Biochemist: The target is acylphosphatase from a Verrucomicrobiales bacterium.

Target sequence: MTKRIHVYFSGHVQGIGFRYSVKQLSLEFEVTGWVKNLPDGRVEMVAEGVNSELEAFQSAIPDAGLRRFIHKTDSNWSQGTGEFKGFEIVR

Starting minibinder: SFKEEVKKVFEVLKGLVGEEKAKEFIKEFLKAVKEKKPGEEEAIAMLQFKALKFIENLLKEKGLKPGDEVFEKKLEDFIKLIKNQ

This is the structural model for those sequences.
Amino acid sequence: MTKRIHVYFSGHVQGIGFRYSVKQLSLEFEVTGWVKNLPDGRVEMVAEGVNSELEAFQSAIPDAGLRRFIHKTDSNWSQGTGEFKGFEIVR
Amino acid sequence: SFKEEVKKVFEVLKGLVGEEKAKEFIKEFLKAVKEKKPGEEEAIAMLQFKALKFIENLLKEKGLKPGDEVFEKKLEDFIKLIKNQ
Repeated sequence: MTKRIHVYFSGHVQGIGFRYSVKQLSLEFEVTGWVKNLPDGRVEMVAEGVNSELEAFQSAIPDAGLRRFIHKTDSNWSQGTGEFKGFEIVR
Repeated sequence: SFKEEVKKVFEVLKGLVGEEKAKEFIKEFLKAVKEKKPGEEEAIAMLQFKALKFIENLLKEKGLKPGDEVFEKKLEDFIKLIKNQ
């Protein structure tokens, strides 16, 4: 029932408030997880929820004013663990 | 660090829109931080988001629209200045 997506965003995704936009967007969905900047310039996200919520959340990210900054998105699906309590910006 | 990022954004904004508007932005941003009490990484991300929105809104007030060549160039220049500091 609970699924997980593990997503990498490439492009001009750091320094522009990407993680904040994603966290604010996450409040509109039943998802938990985190988002962080990677040393290689990408943004990494892990999110858990039911399949339809995760699909809607991931699809909404470019439309939250981020499309122009995203060059590439790599997503992988797996089983969720239920380990997250909210959706946080992390280091 | 958060302090370093605030200083960077202030200096870039001051150069682009003048000291008065840059101070006003920082004042309102710090008020929001005090209310939300975010952790350091969230505060940095929030600053970056709000600074970008501030610039976008000023461009819109001048009659420019997202997608216009001038709008996109000015936004890109702001982003480059932020990254080069």

Structural biologist: All structures and effects here come from comparing computed models of the interface, not from measurement.

Biochemist: Does Glu41→Met in the binder compromise binding relative to the starting design?

Structural biologist: Yes, it is predicted to. Glu41, on binder helix 3, forms a salt bridge with target Arg19 and rests against target Arg91. Methionine keeps the Arg91 contact but cannot pair charges with Arg19, which probably explains the loss. The starting design remains the incumbent.

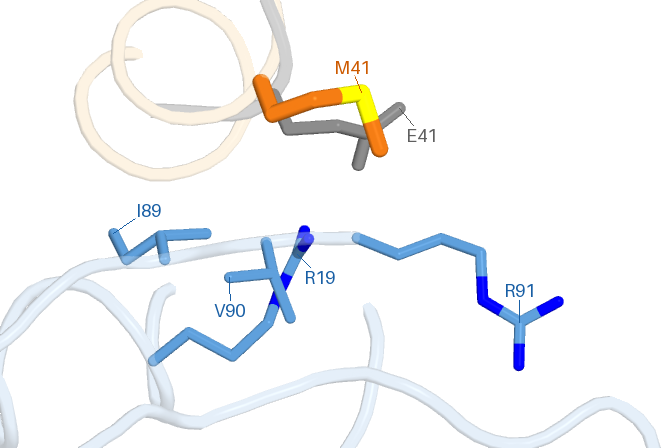
Binder Glu41→Met, with the old side chain gray, the new one orange, and target Arg19, Ile89, Val90 and Arg91 blue. The close-ups each come from a single predicted structure, whose polar contacts are dashed; some don't hold up in repeat predictions, and the text doesn't count them.

Biochemist: In short, what is the expected effect of Glu41→Ser/Leu52→Tyr?

Structural biologist: It is expected to diminish binding greatly. Ser41 only grazes the target and gives up the bridge to its Arg19, while Tyr52, further along helix 3, meets target Phe69 as leucine does. Binder Gln48 and Leu75 also lose packing. The missing bridge is again a suspect, though tyrosine may share the blame.

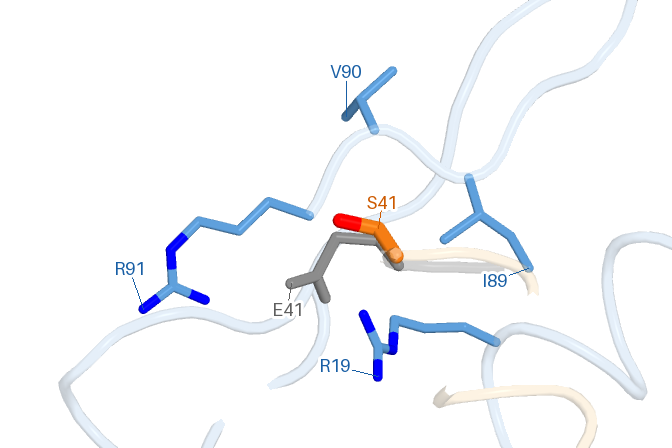
Binder Glu41→Ser beside target Arg19, Ile89, Val90 and Arg91.

Biochemist: I'm deciding whether to order Lys83→Asp. Does it bind better or worse than the incumbent?

Structural biologist: Neither; predicted binding is about the same. Lys83, on binder helix 4, brushes target His12 and Gln14. Aspartate hydrogen-bonds to that histidine, and binder Glu56 gains a salt bridge with target Arg68. These contacts bring no evident benefit, and the mutation is not kept.

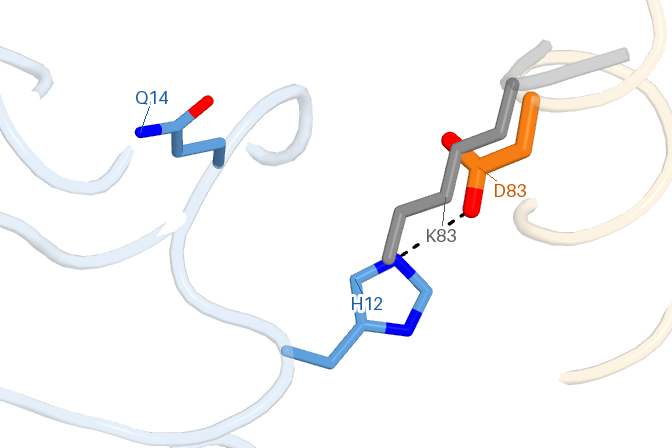
Binder Lys83→Asp with target His12 and Gln14.

Biochemist: Does Gln48→Glu make this a better binder?

Structural biologist: Yes, a far better one in the predictions. On binder helix 3, either side chain lies against the target loop at Gly15 and Ile16, but glutamate adds a salt bridge to target Arg19. Adding charge with little change in shape seems to suit this spot, even though binder Leu75 loses contact with target Arg68. This mutant becomes the incumbent.

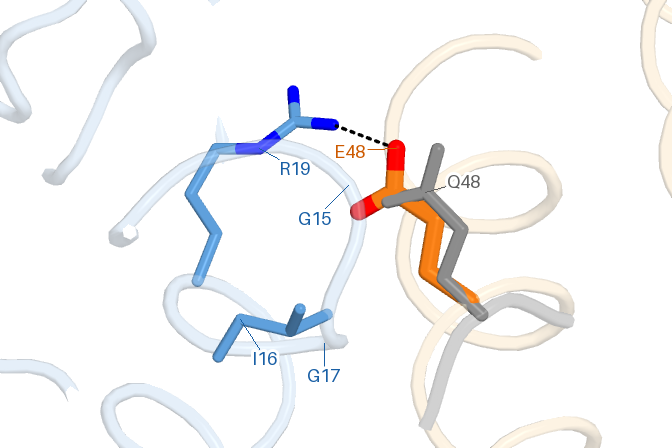
Binder Gln48→Glu with target Gly15, Ile16, Gly17 and Arg19.

Biochemist: Gain, loss or no change from Ala45→Phe/Glu72→Asp?

Structural biologist: A large predicted loss. In the incumbent, Ala45 on helix 3 sits against target Arg19 and Tyr20, and Glu72 on helix 4 pairs with target Arg68. The mutant cannot be placed reliably on the target, so its contacts are unknown. A phenyl ring may be too big for alanine's place, but that is conjecture.

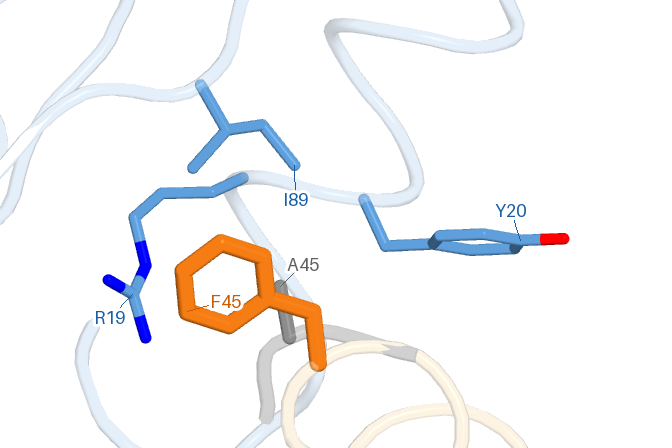
Binder Ala45→Phe near target Arg19, Tyr20 and Ile89.

Biochemist: Would you expect Glu28→Asp to destabilise the complex?

Structural biologist: No, its predicted stability stays about the same. Position 28 is on binder helix 2, where neither acid makes lasting contact with the target. The incumbent stands.

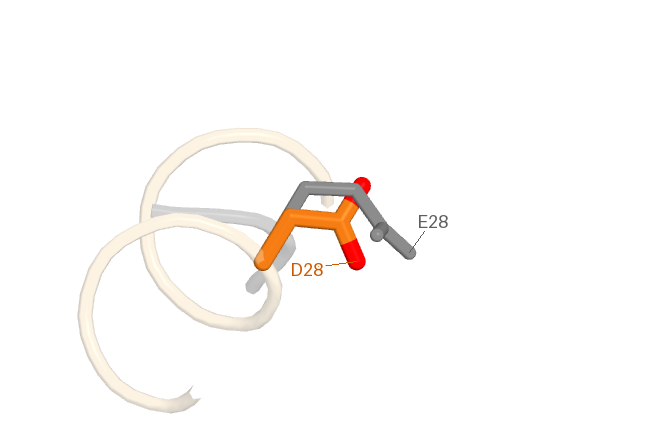
Binder Glu28→Asp, with no target residue near enough to draw.

Biochemist: Does Pro38→Ile/Glu48→Gln compromise binding relative to the incumbent?

Structural biologist: Yes, severely, according to the predictions. Position 38, in a binder loop, has no stable target contact with either residue. Gln48 still lies on target Gly15 and Ile16 but forfeits the bridge to Arg19, and binder Leu52 parts from target Ile16. Undoing the earlier gain probably accounts for the drop, although removing proline could contribute.

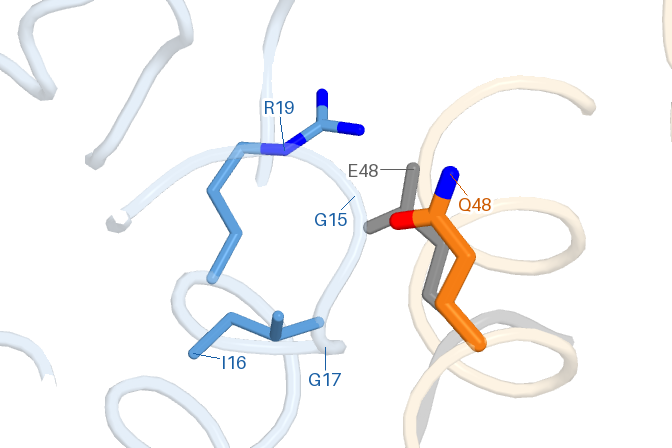
Binder Glu48→Gln with target Gly15, Ile16, Gly17 and Arg19.

Biochemist: Briefly, what effect should Ala45→Ser/Glu76→Met have?

Structural biologist: It is expected to enhance binding. Ser45 keeps alanine's packing and adds a hydrogen bond to the backbone of target Tyr20. On binder helix 4, Glu76 has no steady partner, whereas the nonpolar Met76 settles against target His12 and Phe69. Either mutation could be responsible.

Elsewhere, binder Glu40 and Glu56 gain salt bridges to target Arg91 and Arg68, respectively, and binder Glu48 trades its bridge with target Arg19 for a hydrogen bond to the Gly17 backbone. Both mutations join Glu48 in the new incumbent.

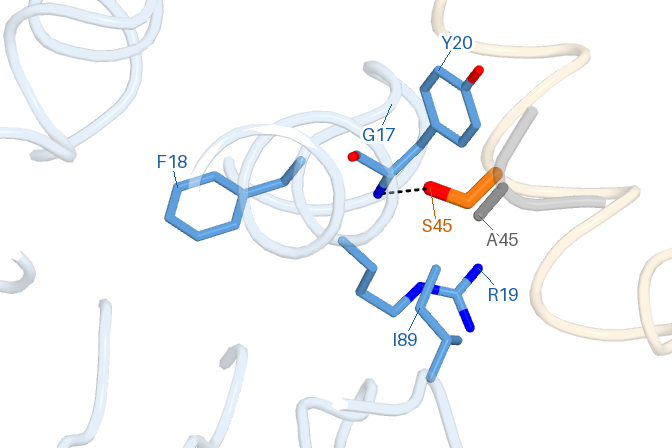
Binder Ala45→Ser with target Gly17, Phe18, Arg19 and Tyr20.

Biochemist: If I order Phe49→Leu, should it bind better or worse?

Structural biologist: Neither; modelled binding is about level. Phe49, on binder helix 3, leans on target Tyr20, and leucine does likewise, so an aromatic ring seems dispensable here. The incumbent keeps phenylalanine.

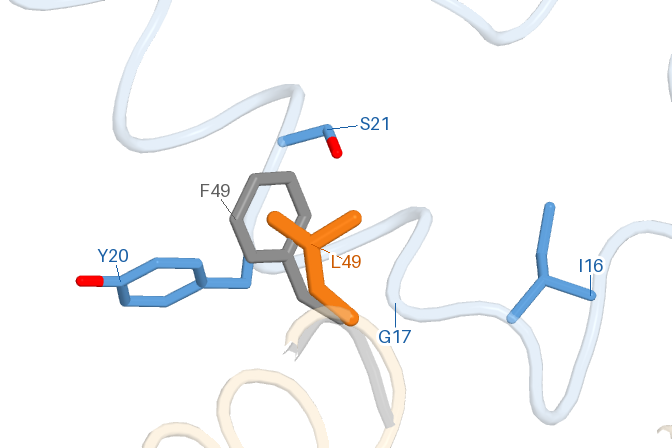
Binder Phe49→Leu with target Ile16, Gly17, Tyr20 and Ser21.

Biochemist: Does Phe49→Trp make it a better binder?

Structural biologist: No, it is predicted to be much the same. The larger ring keeps target Tyr20 and also reaches Gly17, Ser21, Gly65 and Leu66. The contacts don't explain why this broader footprint earns nothing, and Phe49 stays.

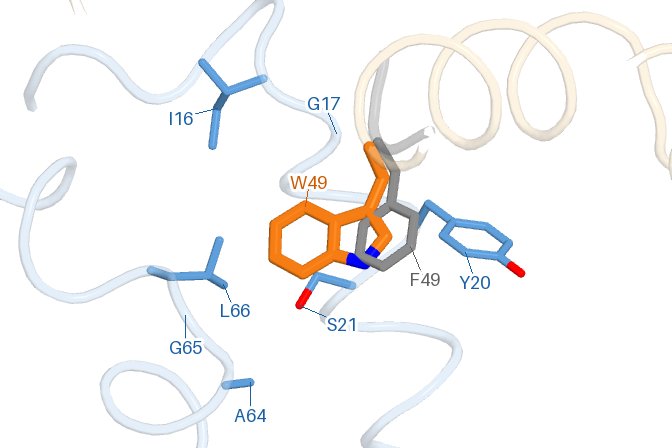
Binder Phe49→Trp with target Gly17, Tyr20, Ser21, Gly65 and Leu66.

Biochemist: Gain, loss or no change from Glu48→Arg?

Structural biologist: A large loss in computed binding. Arginine still touches target Gly15 and Ile16, but the hydrogen bond to the Gly17 backbone goes, as does binder Glu40's bridge to target Arg91. Arginine's side chain cannot accept a hydrogen bond as a carboxylate does, and its positive charge is probably unwelcome near target Arg19.

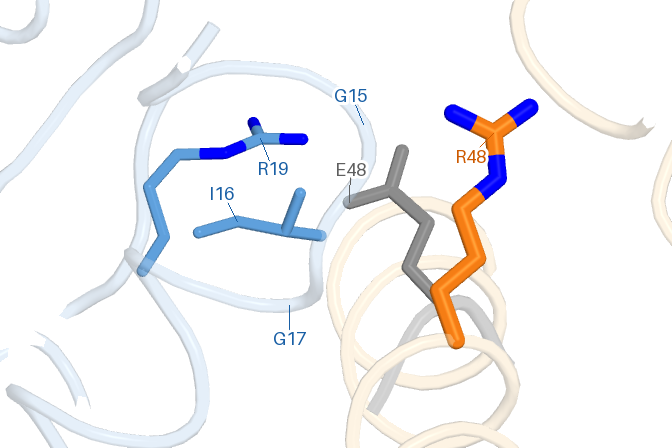
Binder Glu48→Arg with target Gly15, Ile16, Gly17 and Arg19.

Biochemist: Would you expect Glu42→Leu/Leu52→Trp to destabilise the complex?

Structural biologist: Yes, it is predicted to be less stable. Glu42, on binder helix 3, bridges to target Lys23 and touches Ile89, but sits near the like-charged target Glu88. Leucine removes both charge interactions and rests on target Tyr20 and Ile89. Binder Trp52 keeps leucine's contacts with target Ile16 and Phe69 and hydrogen-bonds to the Ile16 backbone. The lost bridge or the added bulk may outweigh these gains; this mutant cannot separate them.

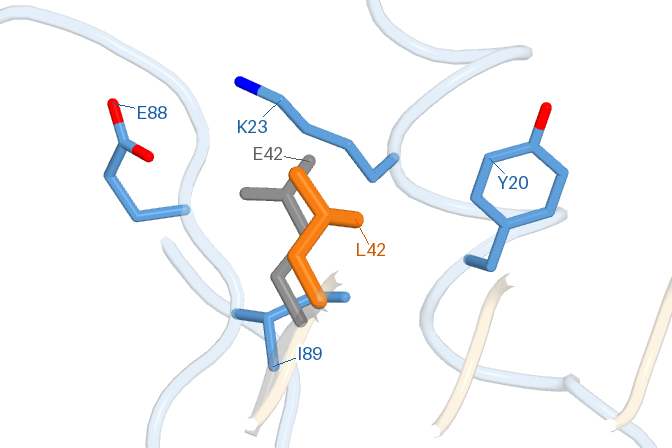
Binder Glu42→Leu with target Tyr20, Lys23, Glu88 and Ile89.

Biochemist: Does Ser45→Asp/Met76→Glu compromise binding?

Structural biologist: Yes, predicted binding falls sharply. Asp45 looks well connected, with a salt bridge to target Arg19 and hydrogen bonds to the backbone of Phe18, Arg19 and Tyr20. However, binder Glu76 abandons methionine's packing on target His12 and Phe69, and binder Glu40 loses target Arg91. Those losses may dominate, or stripping water from aspartate may cost more than its bonds repay.

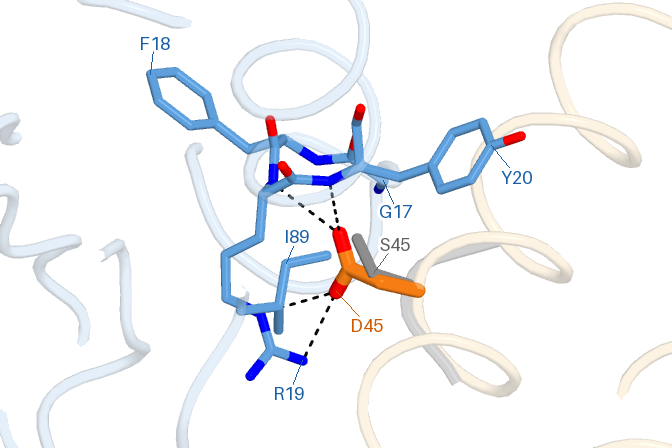
Binder Ser45→Asp with target Gly17, Phe18, Arg19 and Tyr20.

Biochemist: For my report, what is the expected effect of Glu48→Lys/Met76→Phe?

Structural biologist: It is expected to weaken binding greatly. Binder Phe76 preserves the contacts with target His12 and Phe69, while binder Lys48 loses the hydrogen bond to target Gly17. The resemblance to the arginine mutant points to the positive charge at 48, although phenylalanine is not tested alone.

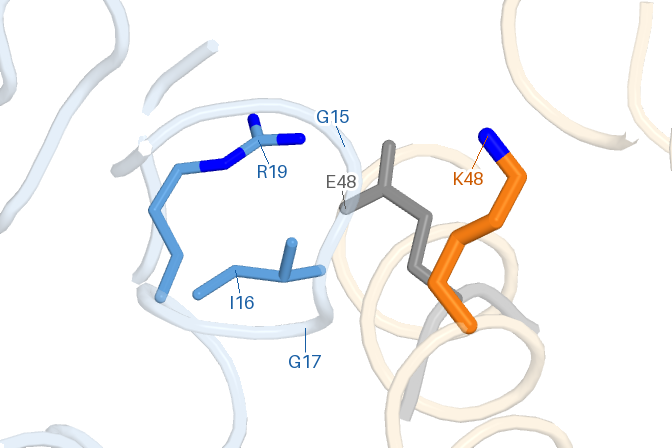
Binder Glu48→Lys with target Gly15, Ile16, Gly17 and Arg19.

Biochemist: I'm considering ordering Leu52→Val/Leu81→Lys. Better or worse than the incumbent?

Structural biologist: Neither; the prediction is about the same. The shorter Val52 holds on to target Ile16 but no longer reaches Phe69, apparently at little cost. Position 81, on binder helix 4, has no persistent target contact either way. Neither mutation is carried forward.

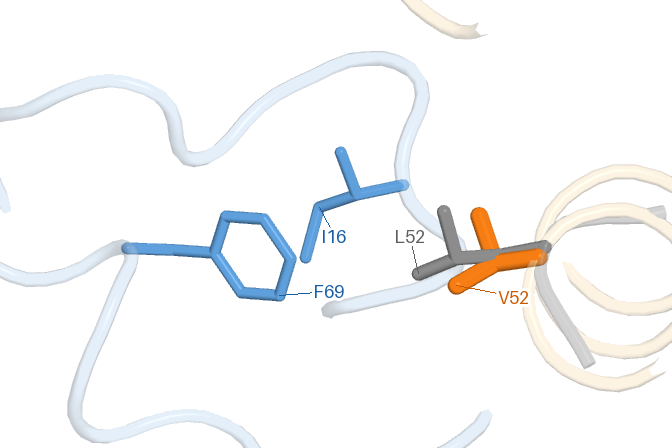
Binder Leu52→Val with target Ile16 and Phe69.

Biochemist: Does Leu52→Met/Glu72→Asp make a better binder?

Structural biologist: No, predicted binding is about equal, so the incumbent stays. Binder Met52 covers target Ile16 and Phe69 as leucine does, and binder Asp72 retains the salt bridge to target Arg68. Tolerance of aspartate here suggests that Phe45 is the main problem in Ala45→Phe/Glu72→Asp, though the backgrounds differ.

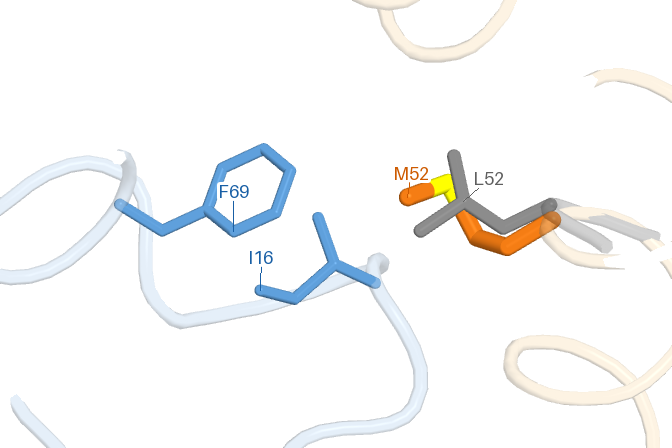
Binder Leu52→Met with target Ile16 and Phe69.

Biochemist: Which design is best overall?

Structural biologist: The one carrying Ala45→Ser/Gln48→Glu/Glu76→Met. It is predicted to bind far better than the start, with a confidently modelled interface.

Final sequence: SFKEEVKKVFEVLKGLVGEEKAKEFIKEFLKAVKEKKPGEEEAISMLEFKALKFIENLLKEKGLKPGDEVFEKKLMDFIKLIKNQ

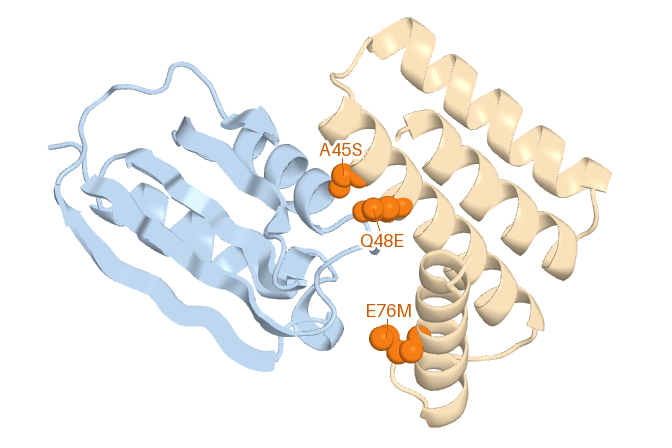
The final complex, with the target pale blue, the binder pale orange and the side chains that differ from the start as orange spheres.

Biochemist: What does this target want from a binder?

Structural biologist: The predictions favor acidic and nonpolar side chains on binder helices 3 and 4. The clearest preference is glutamate at 48, beside the target's Gly15 to Gly17 loop and Arg19, followed by Glu41, which pairs with that arginine. Binder Glu40 and Glu42 meet target Arg91 and Lys23, and binder acids at 56 and 72 meet target Arg68, though their separate contributions are untested.

A small serine at binder position 45 and methionine at 76 are favored as a pair, the first against target Arg19 and Tyr20, the second on target His12 and Phe69. Binder positions 49 and 52 are more permissive: leucine, phenylalanine or tryptophan serves at 49, and valine, leucine or methionine at 52.

The predictions argue against glutamine or a positive charge at 48, and against removing the acid at 41. Less certainly, because the mutations come in pairs, they disfavor phenylalanine or aspartate at 45, leucine at 42, large aromatics at 52 and glutamate at 76.